Designing a minibinder against the enamine deaminase RidA

This site on RidA, an enamine deaminase from Pseudomonadota, poses a problem of mixed chemistry. A loop running through valine, glycine and proline offers a small nonpolar surface, while the surroundings carry several carboxylates and an arginine. A binder has to cover the nonpolar part without stranding charged groups, its own or the target's, away from water.

Target sequence: MPKTVLNPDSVFDSRQYGFSQAAIVTGQRRLLLSGQVGVDASERTVGPGLQAQTEAALDNIERVLAAADARLEQVVMLRIYICEAARDEQDVIADALRRRFPTDPPPSSWIIVSGLSLPEWLIEIEAEAIFD

Starting binder, 84 residues: SDRAEAERAARLLRRFYDERDAFGPDDELEIEAEKESDGVFEARGVAIEVRSSGKRVTLEFNATIRVEGDEVVALVFQPIKRSR

Predicted complex (target, then binder):
């Protein structure tokens, strides 16, 4: 198992938002992904809303993982950057994480930013994976 | 005509979103466009997204789009206005 998640009862239960409080990781290879945004292969933004962009960003993470013969289950950390315009829609992100990581969700940080590299981008997701 | 080209651009933008599953089956989307120059259009959209809770969220957006042939090849959005 590339990760063992920790969710001690001495801190709040973050799994309600689709992430664990920590992960102990083992494995011989560490994959660091560039942050992914809600675009298709030609860098066209897939939709105007946070839901579409979140799903596309996660799909892009899956595609990058597949190029290394890795899977979402091997993701051990997520860093999520959310534009101010979408700050009140963070339930969209929690729903997506619960669906994509139904077992042993990786830890994550969620940071509100004033903007991403293009003004239409509402979310960027940086991932790390460990696998053998 | 410019109007016919703009109506086609709006249909192409809707198709672009449909091909990418930008909206769910219960969501609503209306797009209007105006021609700015050859192949370039200003699109205004109003979407209603239905959350799993049943809540409806209204999104308003403006985008400059460029069309080549039957394809939207570029989009530049203005900030999304959200309510409720």
């Amino acid at each position: 198992m590339p990760k063992t998640v920790l969710n001690p009862d001495s801190v709040f239960d973050s799994r309600q938002y689709g992430f664990s409080q920590a992960a102990i990781v083992t494995g011989q290879r560490r994959l660091l992904l560039s942050g992914q945004v809600g675009v298709d292969a030609s860098e066209r933004t897939v939709g105007p809303g946070l839901q579409a962009q979140t799903e596309a960003a996660l799909d892009n993470i899956e595609r990058v993982l597949a190029a290394a013969d890795a899977r979402l289950e091997q993701v051990v950390m997520l860093r999520i950057y959310i534009c101010e315009a979408a700050r009140d829609e963070q339930d969209v992100i929690a729903d997506a994480l619960r669906r994509r990581f139904p077992t042993d969700p990786p830890p994550s940080s969620w940071i509100i930013v004033s903007g991403l590299s293009l003004p239409e981008w509402l979310i960027e997701i940086e991932a790390e994976a460990i696998f053998d | 005509s410019d109007r016919a080209e703009a109506e086609r651009a709006a249909r192409l933008l809707r198709r672009f979103y449909d091909e990418r599953d930008a909206f769910g089956p219960d969501d609503e989307l209306e797009i209007e466009a105006e021609k700015e120059s050859d192949g370039v259009f200003e699109a205004r959209g109003v979407a209603i997204e239905v959350r799993s809770s049943g809540k409806r969220v209204t999104l308003e957006f403006n985008a400059t789009i460029r069309v080549e042939g039957d394809e939207v090849v570029a989009l530049v959005f203005q900030p999304i206005k959200r309510s409720r």

At the start, binder F16, Y17 and R20 on helix 1, F23 in the following loop, F61 on strand 3, and F77 and I80 on strand 4 gather around the target's R44 to P48 loop. Binder R20 pairs with target D40, binder E71 with target R44, and binder R51 and R82 with target E89. All structures and binding outcomes here are computed predictions, not measurements. Each mutant is made from the running best and compared with it.

1. E49D+F77E appears detrimental to predicted binding. In the starting design, binder E49 on strand 2 lies near the like charge of target E89, and binder F77 rests against target P48 and E120. The mutant yields no reliable pose, so its contacts cannot be read. Putting a carboxylate in place of a ring beside E120 is a plausible cause, though the two mutations are not separated here.

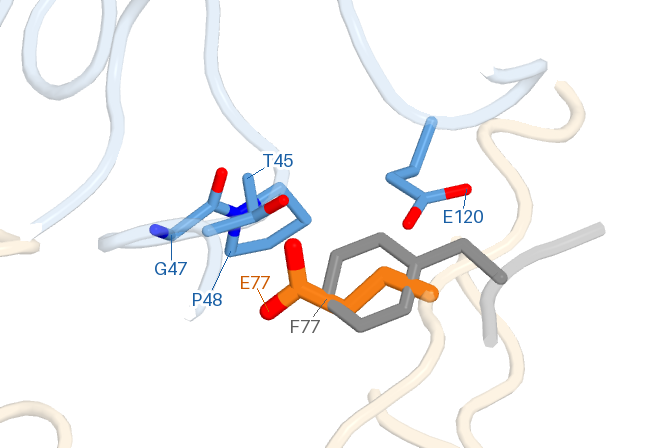
F77E near target T45, G47, P48 and E120, with the old side chain in gray, the new one in orange and the target's residues in blue. Each close-up shows one of several predicted models, with close polar atoms joined by dashes; a bond that most other predictions lack is treated as absent in the text.

2. The E49D+V73L variant is predicted to bind about as well as the running best. Shortening binder residue 49 leaves its negative charge close to target E89. On strand 4, L73 lies against target R44, which the valine only grazed. Binder V76 gains contact with target E120, while binder L75 and F77 lose their packing, so gains and losses may cancel. That E49D is tolerated here casts suspicion on F77E in the previous mutant. The starting design stays.

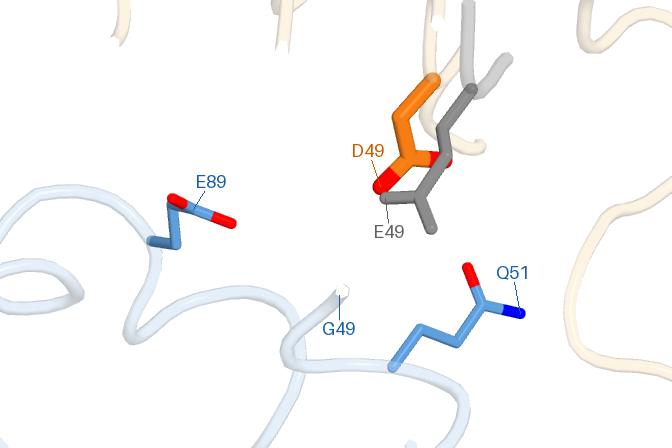
E49D with target G49, Q51 and E89.

3. L75I is neutral for predicted binding. The leucine, on strand 4, lies against target R44, whereas the isoleucine, branched closer to the backbone, only brushes target T45 and E120. The leucine's contact with R44 therefore seems to contribute little. The mutation is not adopted.

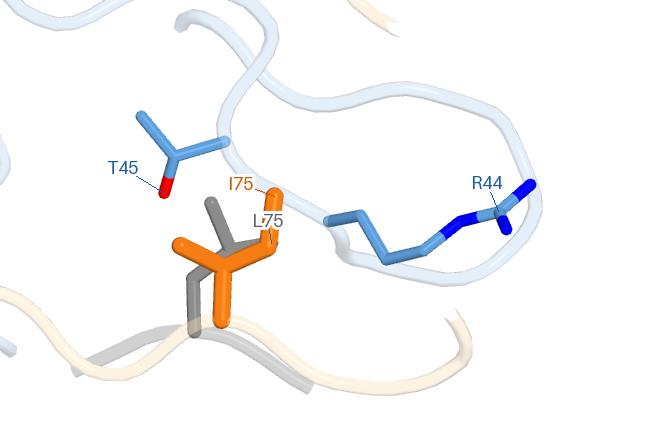
L75I with target R44 and T45.

4. When F61W is modeled, the complex with the target is stabilized. Both rings sit on target P48, but the larger indole probably covers more of the proline, whose ring stacks well against aromatic faces. Nearby, binder L59 gains contact with target G49, while binder L75 leaves target R44 and binder I80 leaves P48. This mutant becomes the running best.

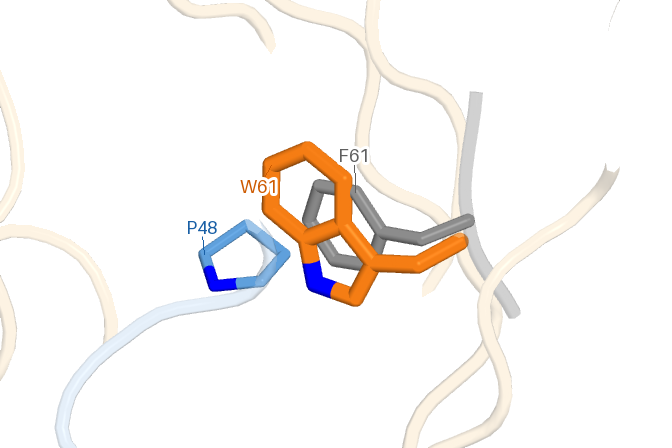
F61W with target P48.

5. Introduced into this binder, W61Y+V73D is a predicted setback for binding. The tyrosine still meets target P48 and also reaches G49, but its ring is smaller, like that of the original phenylalanine. Binder D73 only skims target R44, as the valine did, and forms no salt bridge despite the complementary charge. Losing the indole would fit the previous result, although the aspartate may share the cost. W61 and V73 stay.

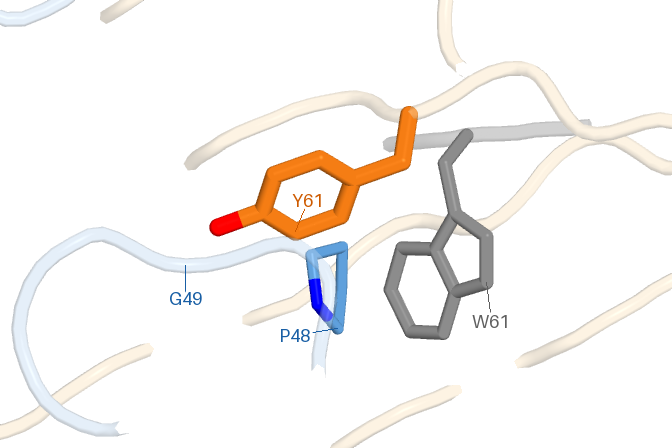
W61Y with target P48 and G49.

6. The F23R variant is predicted to engage the target far less strongly than the running best does. Binder F23, in the loop after helix 1, is another of the rings around target P48, and with arginine there the complex has no dependable pose. The likely reason is that a flexible, charged side chain is a poor substitute for a flat nonpolar face against proline, however acidic the wider site may be. F23 is retained.

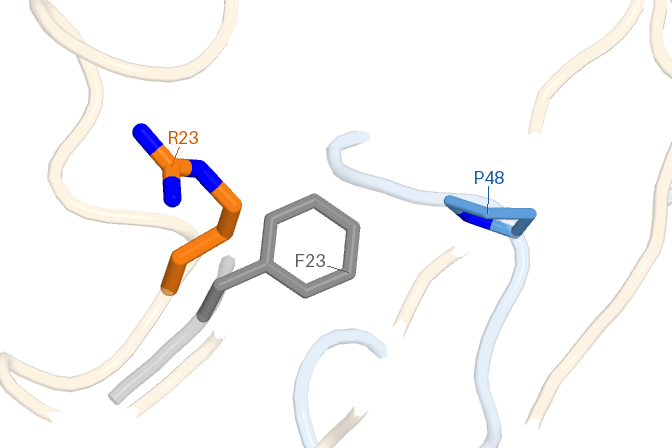
F23R with target P48.

7. L59V appears detrimental to modeled binding. From strand 3, the leucine spans target P48 and G49, while the valine, one carbon shorter, reaches only P48. Glycine has no side chain to meet a partner halfway, so the shorter residue probably leaves this part of the loop less well covered. The leucine stays.

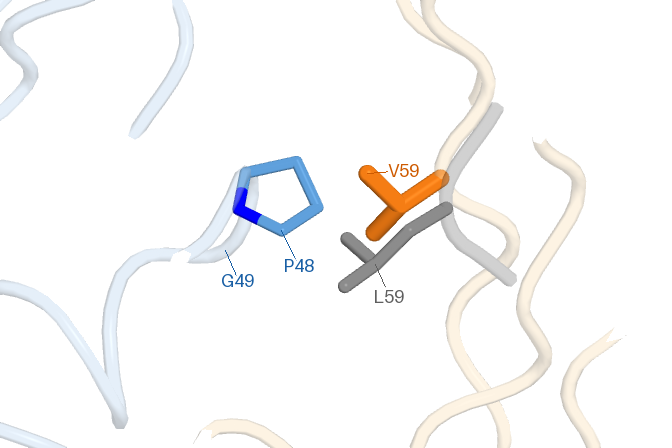
L59V with target P48 and G49.

8. The Y17H+E49W variant is expected to bind far less avidly than the running best. Binder Y17 lies along target V46, G47 and P48, and binder E49 sits near target E89. No credible pose emerges for the mutant. A smaller, more polar histidine may cover that nonpolar stretch poorly, or tryptophan may be too bulky at position 49, and the pair does not distinguish these explanations. Both mutations are dropped.

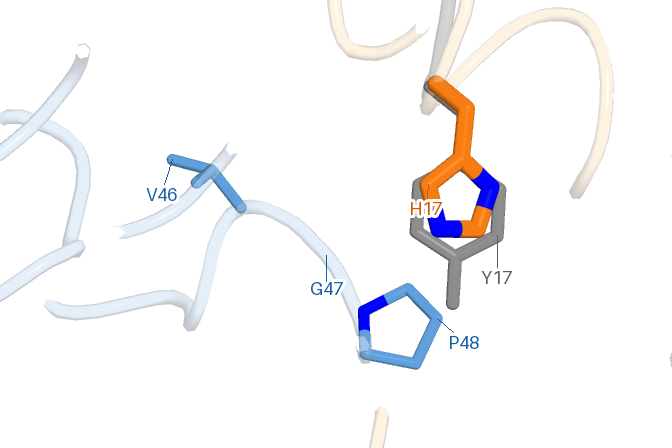
Y17H with target V46, G47 and P48.

9. A74S+V76Q is favorable for predicted binding. Both mutations make strand 4 more polar, yet binder residue 74 has no stable target contact as alanine or serine, and residue 76 only grazes target E120 as valine or glutamine. Elsewhere, the salt bridge from binder E71 to target R44, seen in the starting design, returns, and binder L59 loses target G49. The contacts at the mutated positions do not explain the gain, which may be indirect. Both mutations join the running best.

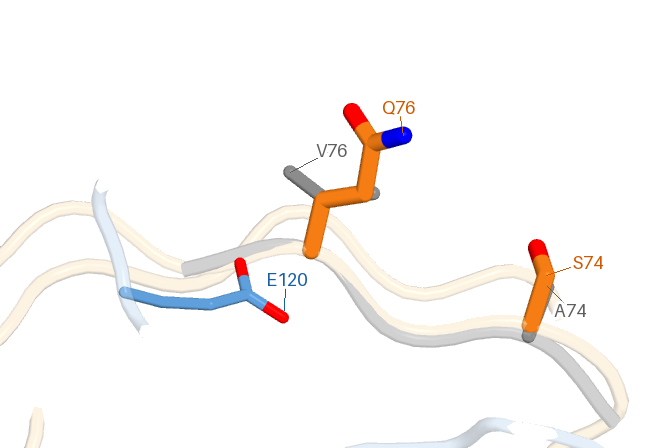
V76Q and A74S, with target E120.

10. When A22L is modeled, the complex is strongly destabilized. Binder A22, next to F23 in the loop, makes only glancing contact with target V46, G47 and A52. That might suggest room to fill, but the leucine mutant has no trustworthy pose. More likely the methyl group already occupies a tight space, and a larger side chain keeps the neighboring rings from seating. A22 is kept.

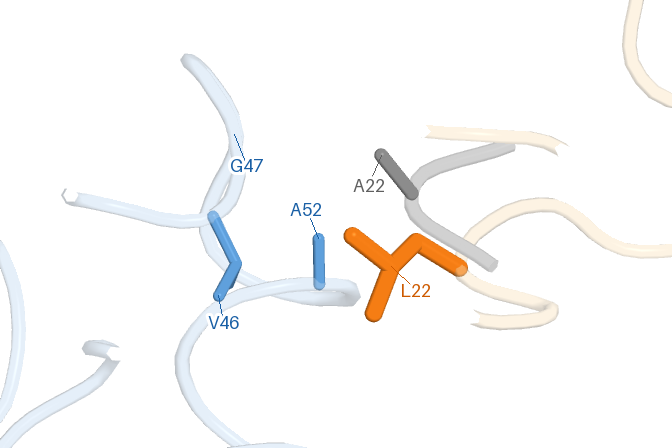
A22L with target V46, G47 and A52.

11. Introduced into this binder, E49Q+E71Q is a large setback for predicted binding. In the running best, binder E49 lightly touches target G49 and Q51, while binder E71 forms the salt bridge with target R44. The amides keep the glutamates' shape but remove their charge, and the mutant fails to settle into a reliable pose. Loss of the ion pair is the readiest explanation, though E49Q may contribute. Both glutamates stay.

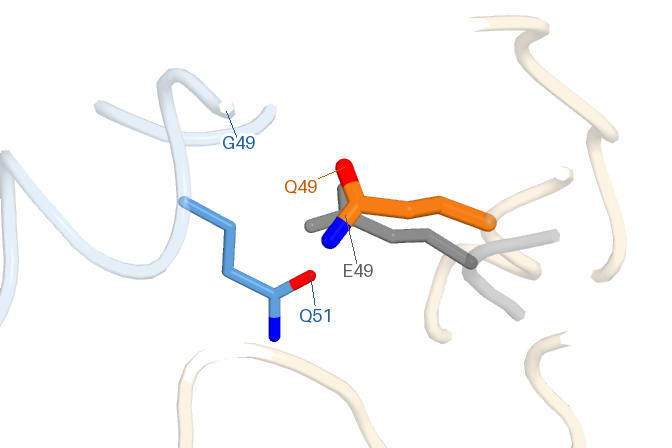
E49Q with target G49 and Q51.

12. The E49Q+E71A variant is predicted to engage the target far less strongly than the running best does. Alanine at binder position 71 cannot pair with target R44 either, and again no pose is convincing. Two quite different replacements give the same result, consistent with a need for the carboxylate. Both mutants also carry E49Q, however, so that need is not established. The running best is unchanged.

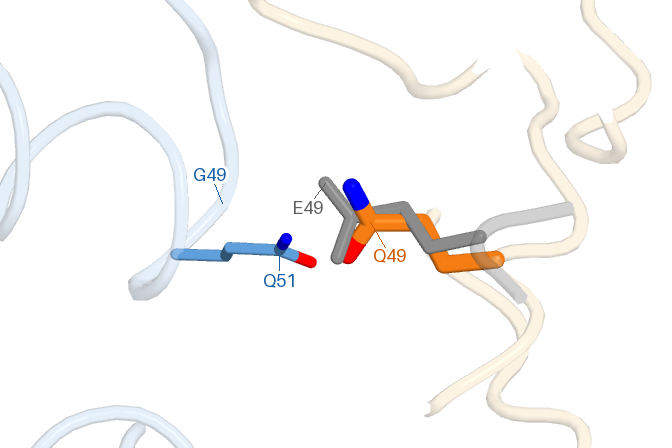
E49Q, here from the mutant carrying E71A, with target G49 and Q51.

13. R20L appears severely detrimental to predicted binding. Binder R20 forms a salt bridge with target D40 and lies against V46, at the price of sitting near the positive charge of target R44. Leucine keeps the V46 contact and removes that repulsion, but gives up the bridge. A new ion pair between binder R51 and target D91 does not compensate. The pairing with D40 seems to be worth much more than the nearby like charge costs, and R20 stays.

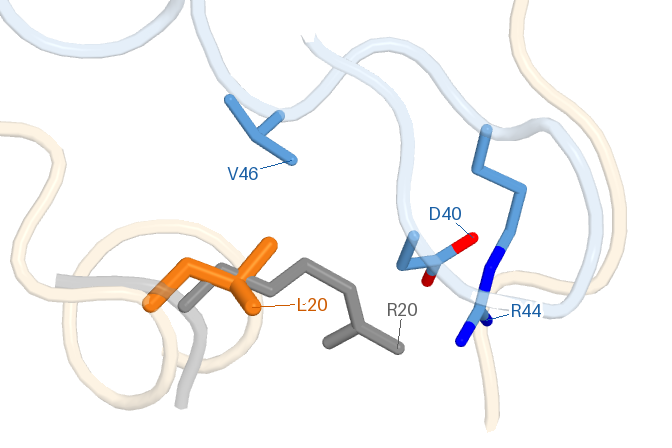
R20L with target D40, R44 and V46.

14. The R51E variant is predicted to bind less avidly than the running best. From strand 2, the arginine hydrogen bonds to target Q51, pairs with E89 and rests on V92. Glutamate still contacts V92, but loses the hydrogen bond and presses a like charge against E89. Binder K55 gains a hydrogen bond to the backbone of target D88, evidently too little to offset turning an attraction into a repulsion. R51 is retained.

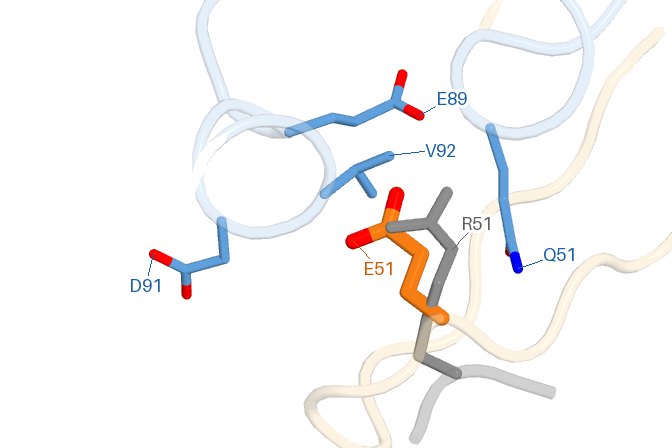
R51E with target Q51, E89, D91 and V92.

15. F77H is highly favorable for predicted binding. In the running best, the phenylalanine lies against target T45, G47, P48 and E120. Histidine keeps all four contacts and adds two hydrogen bonds with E120, one involving backbone. The imidazole probably suits this boundary between nonpolar loop and acid because it is both flat and able to donate a hydrogen bond. Glutamate, tried here in the first mutant, offers neither a ring nor a side-chain donor. F77H is carried forward.

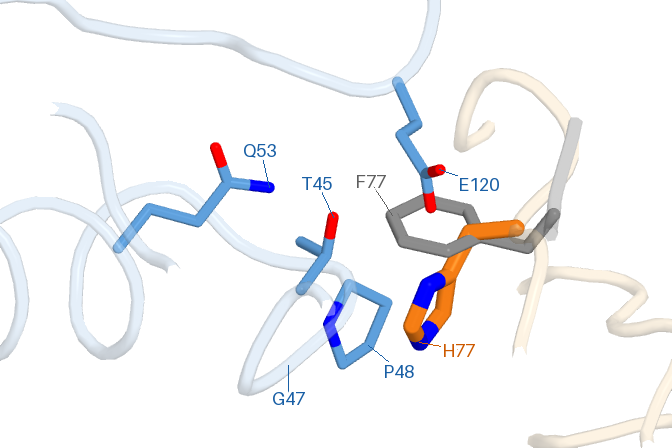
F77H with target T45, G47, P48, Q53 and E120.

16. When L75I+P79V+R82M is modeled, the complex is stabilized. Binder I75 lies against target R44, where the leucine now only brushed T45 and E120. Residue 79 makes no lasting target contact either way, though valine generally suits a strand better than proline. Binder R82 gives up its salt bridge with target E89 and its hydrogen bond to the backbone of A85, and the methionine instead lies against A86 and E89. Binder V57 also gains contact with E89. L75I was neutral alone in the starting design, but no mutant isolates any of the three in this background. All are kept.

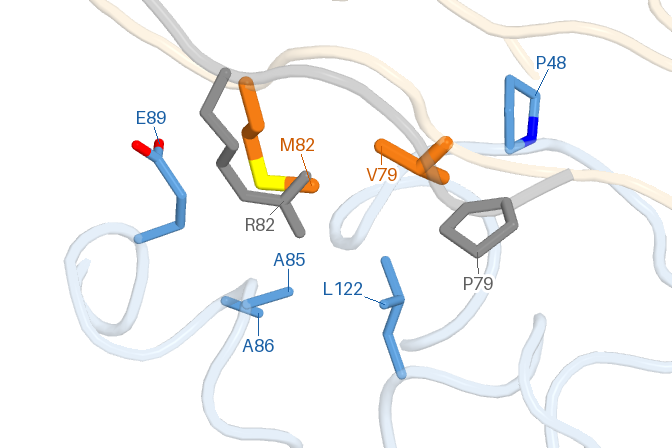
R82M and P79V with target P48, A85, A86, E89 and L122.

The best design overall carries F61W+A74S+L75I+V76Q+F77H+P79V+R82M. It is predicted to bind far better than the starting design, with a confidently modeled interface.

Final sequence: SDRAEAERAARLLRRFYDERDAFGPDDELEIEAEKESDGVFEARGVAIEVRSSGKRVTLEWNATIRVEGDEVVSIQHQVIKMSR

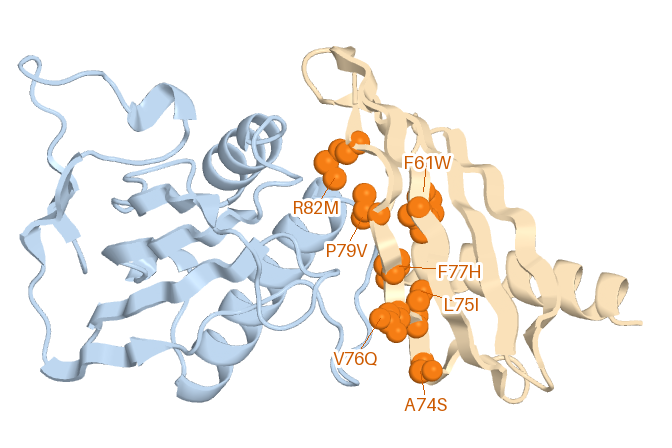
The final complex, with the target in pale blue, the binder in pale orange and the side chains that differ from the start as orange spheres.

The predictions favor a binder that encloses the target's V46 to P48 stretch in aromatic side chains: F16, Y17, F23 and, preferably, tryptophan at 61. Leucine serves better than valine at binder position 59, and position 22 is best left small. At 77, where the target's loop meets E120, they favor histidine, which both packs and hydrogen bonds.

Around that core, the predictions favor matched charges: binder R20 for target D40, and binder R51 for target E89 and D91. In the final model, binder K55 also pairs with D91, S52 hydrogen bonds to target D95, and V72 makes a backbone hydrogen bond to target R44, though none of these three is tested by mutation. Methionine is acceptable at 82, so not every salt bridge is needed. Keeping binder E49 and E71 is prudent, although their roles are unresolved and the E71 bridge is not among the final contacts. The changes to avoid are arginine at 23, bulk at 22, loss of the arginine at 20, and an acid at 51 or, probably, 77, where it would face a target carboxylate.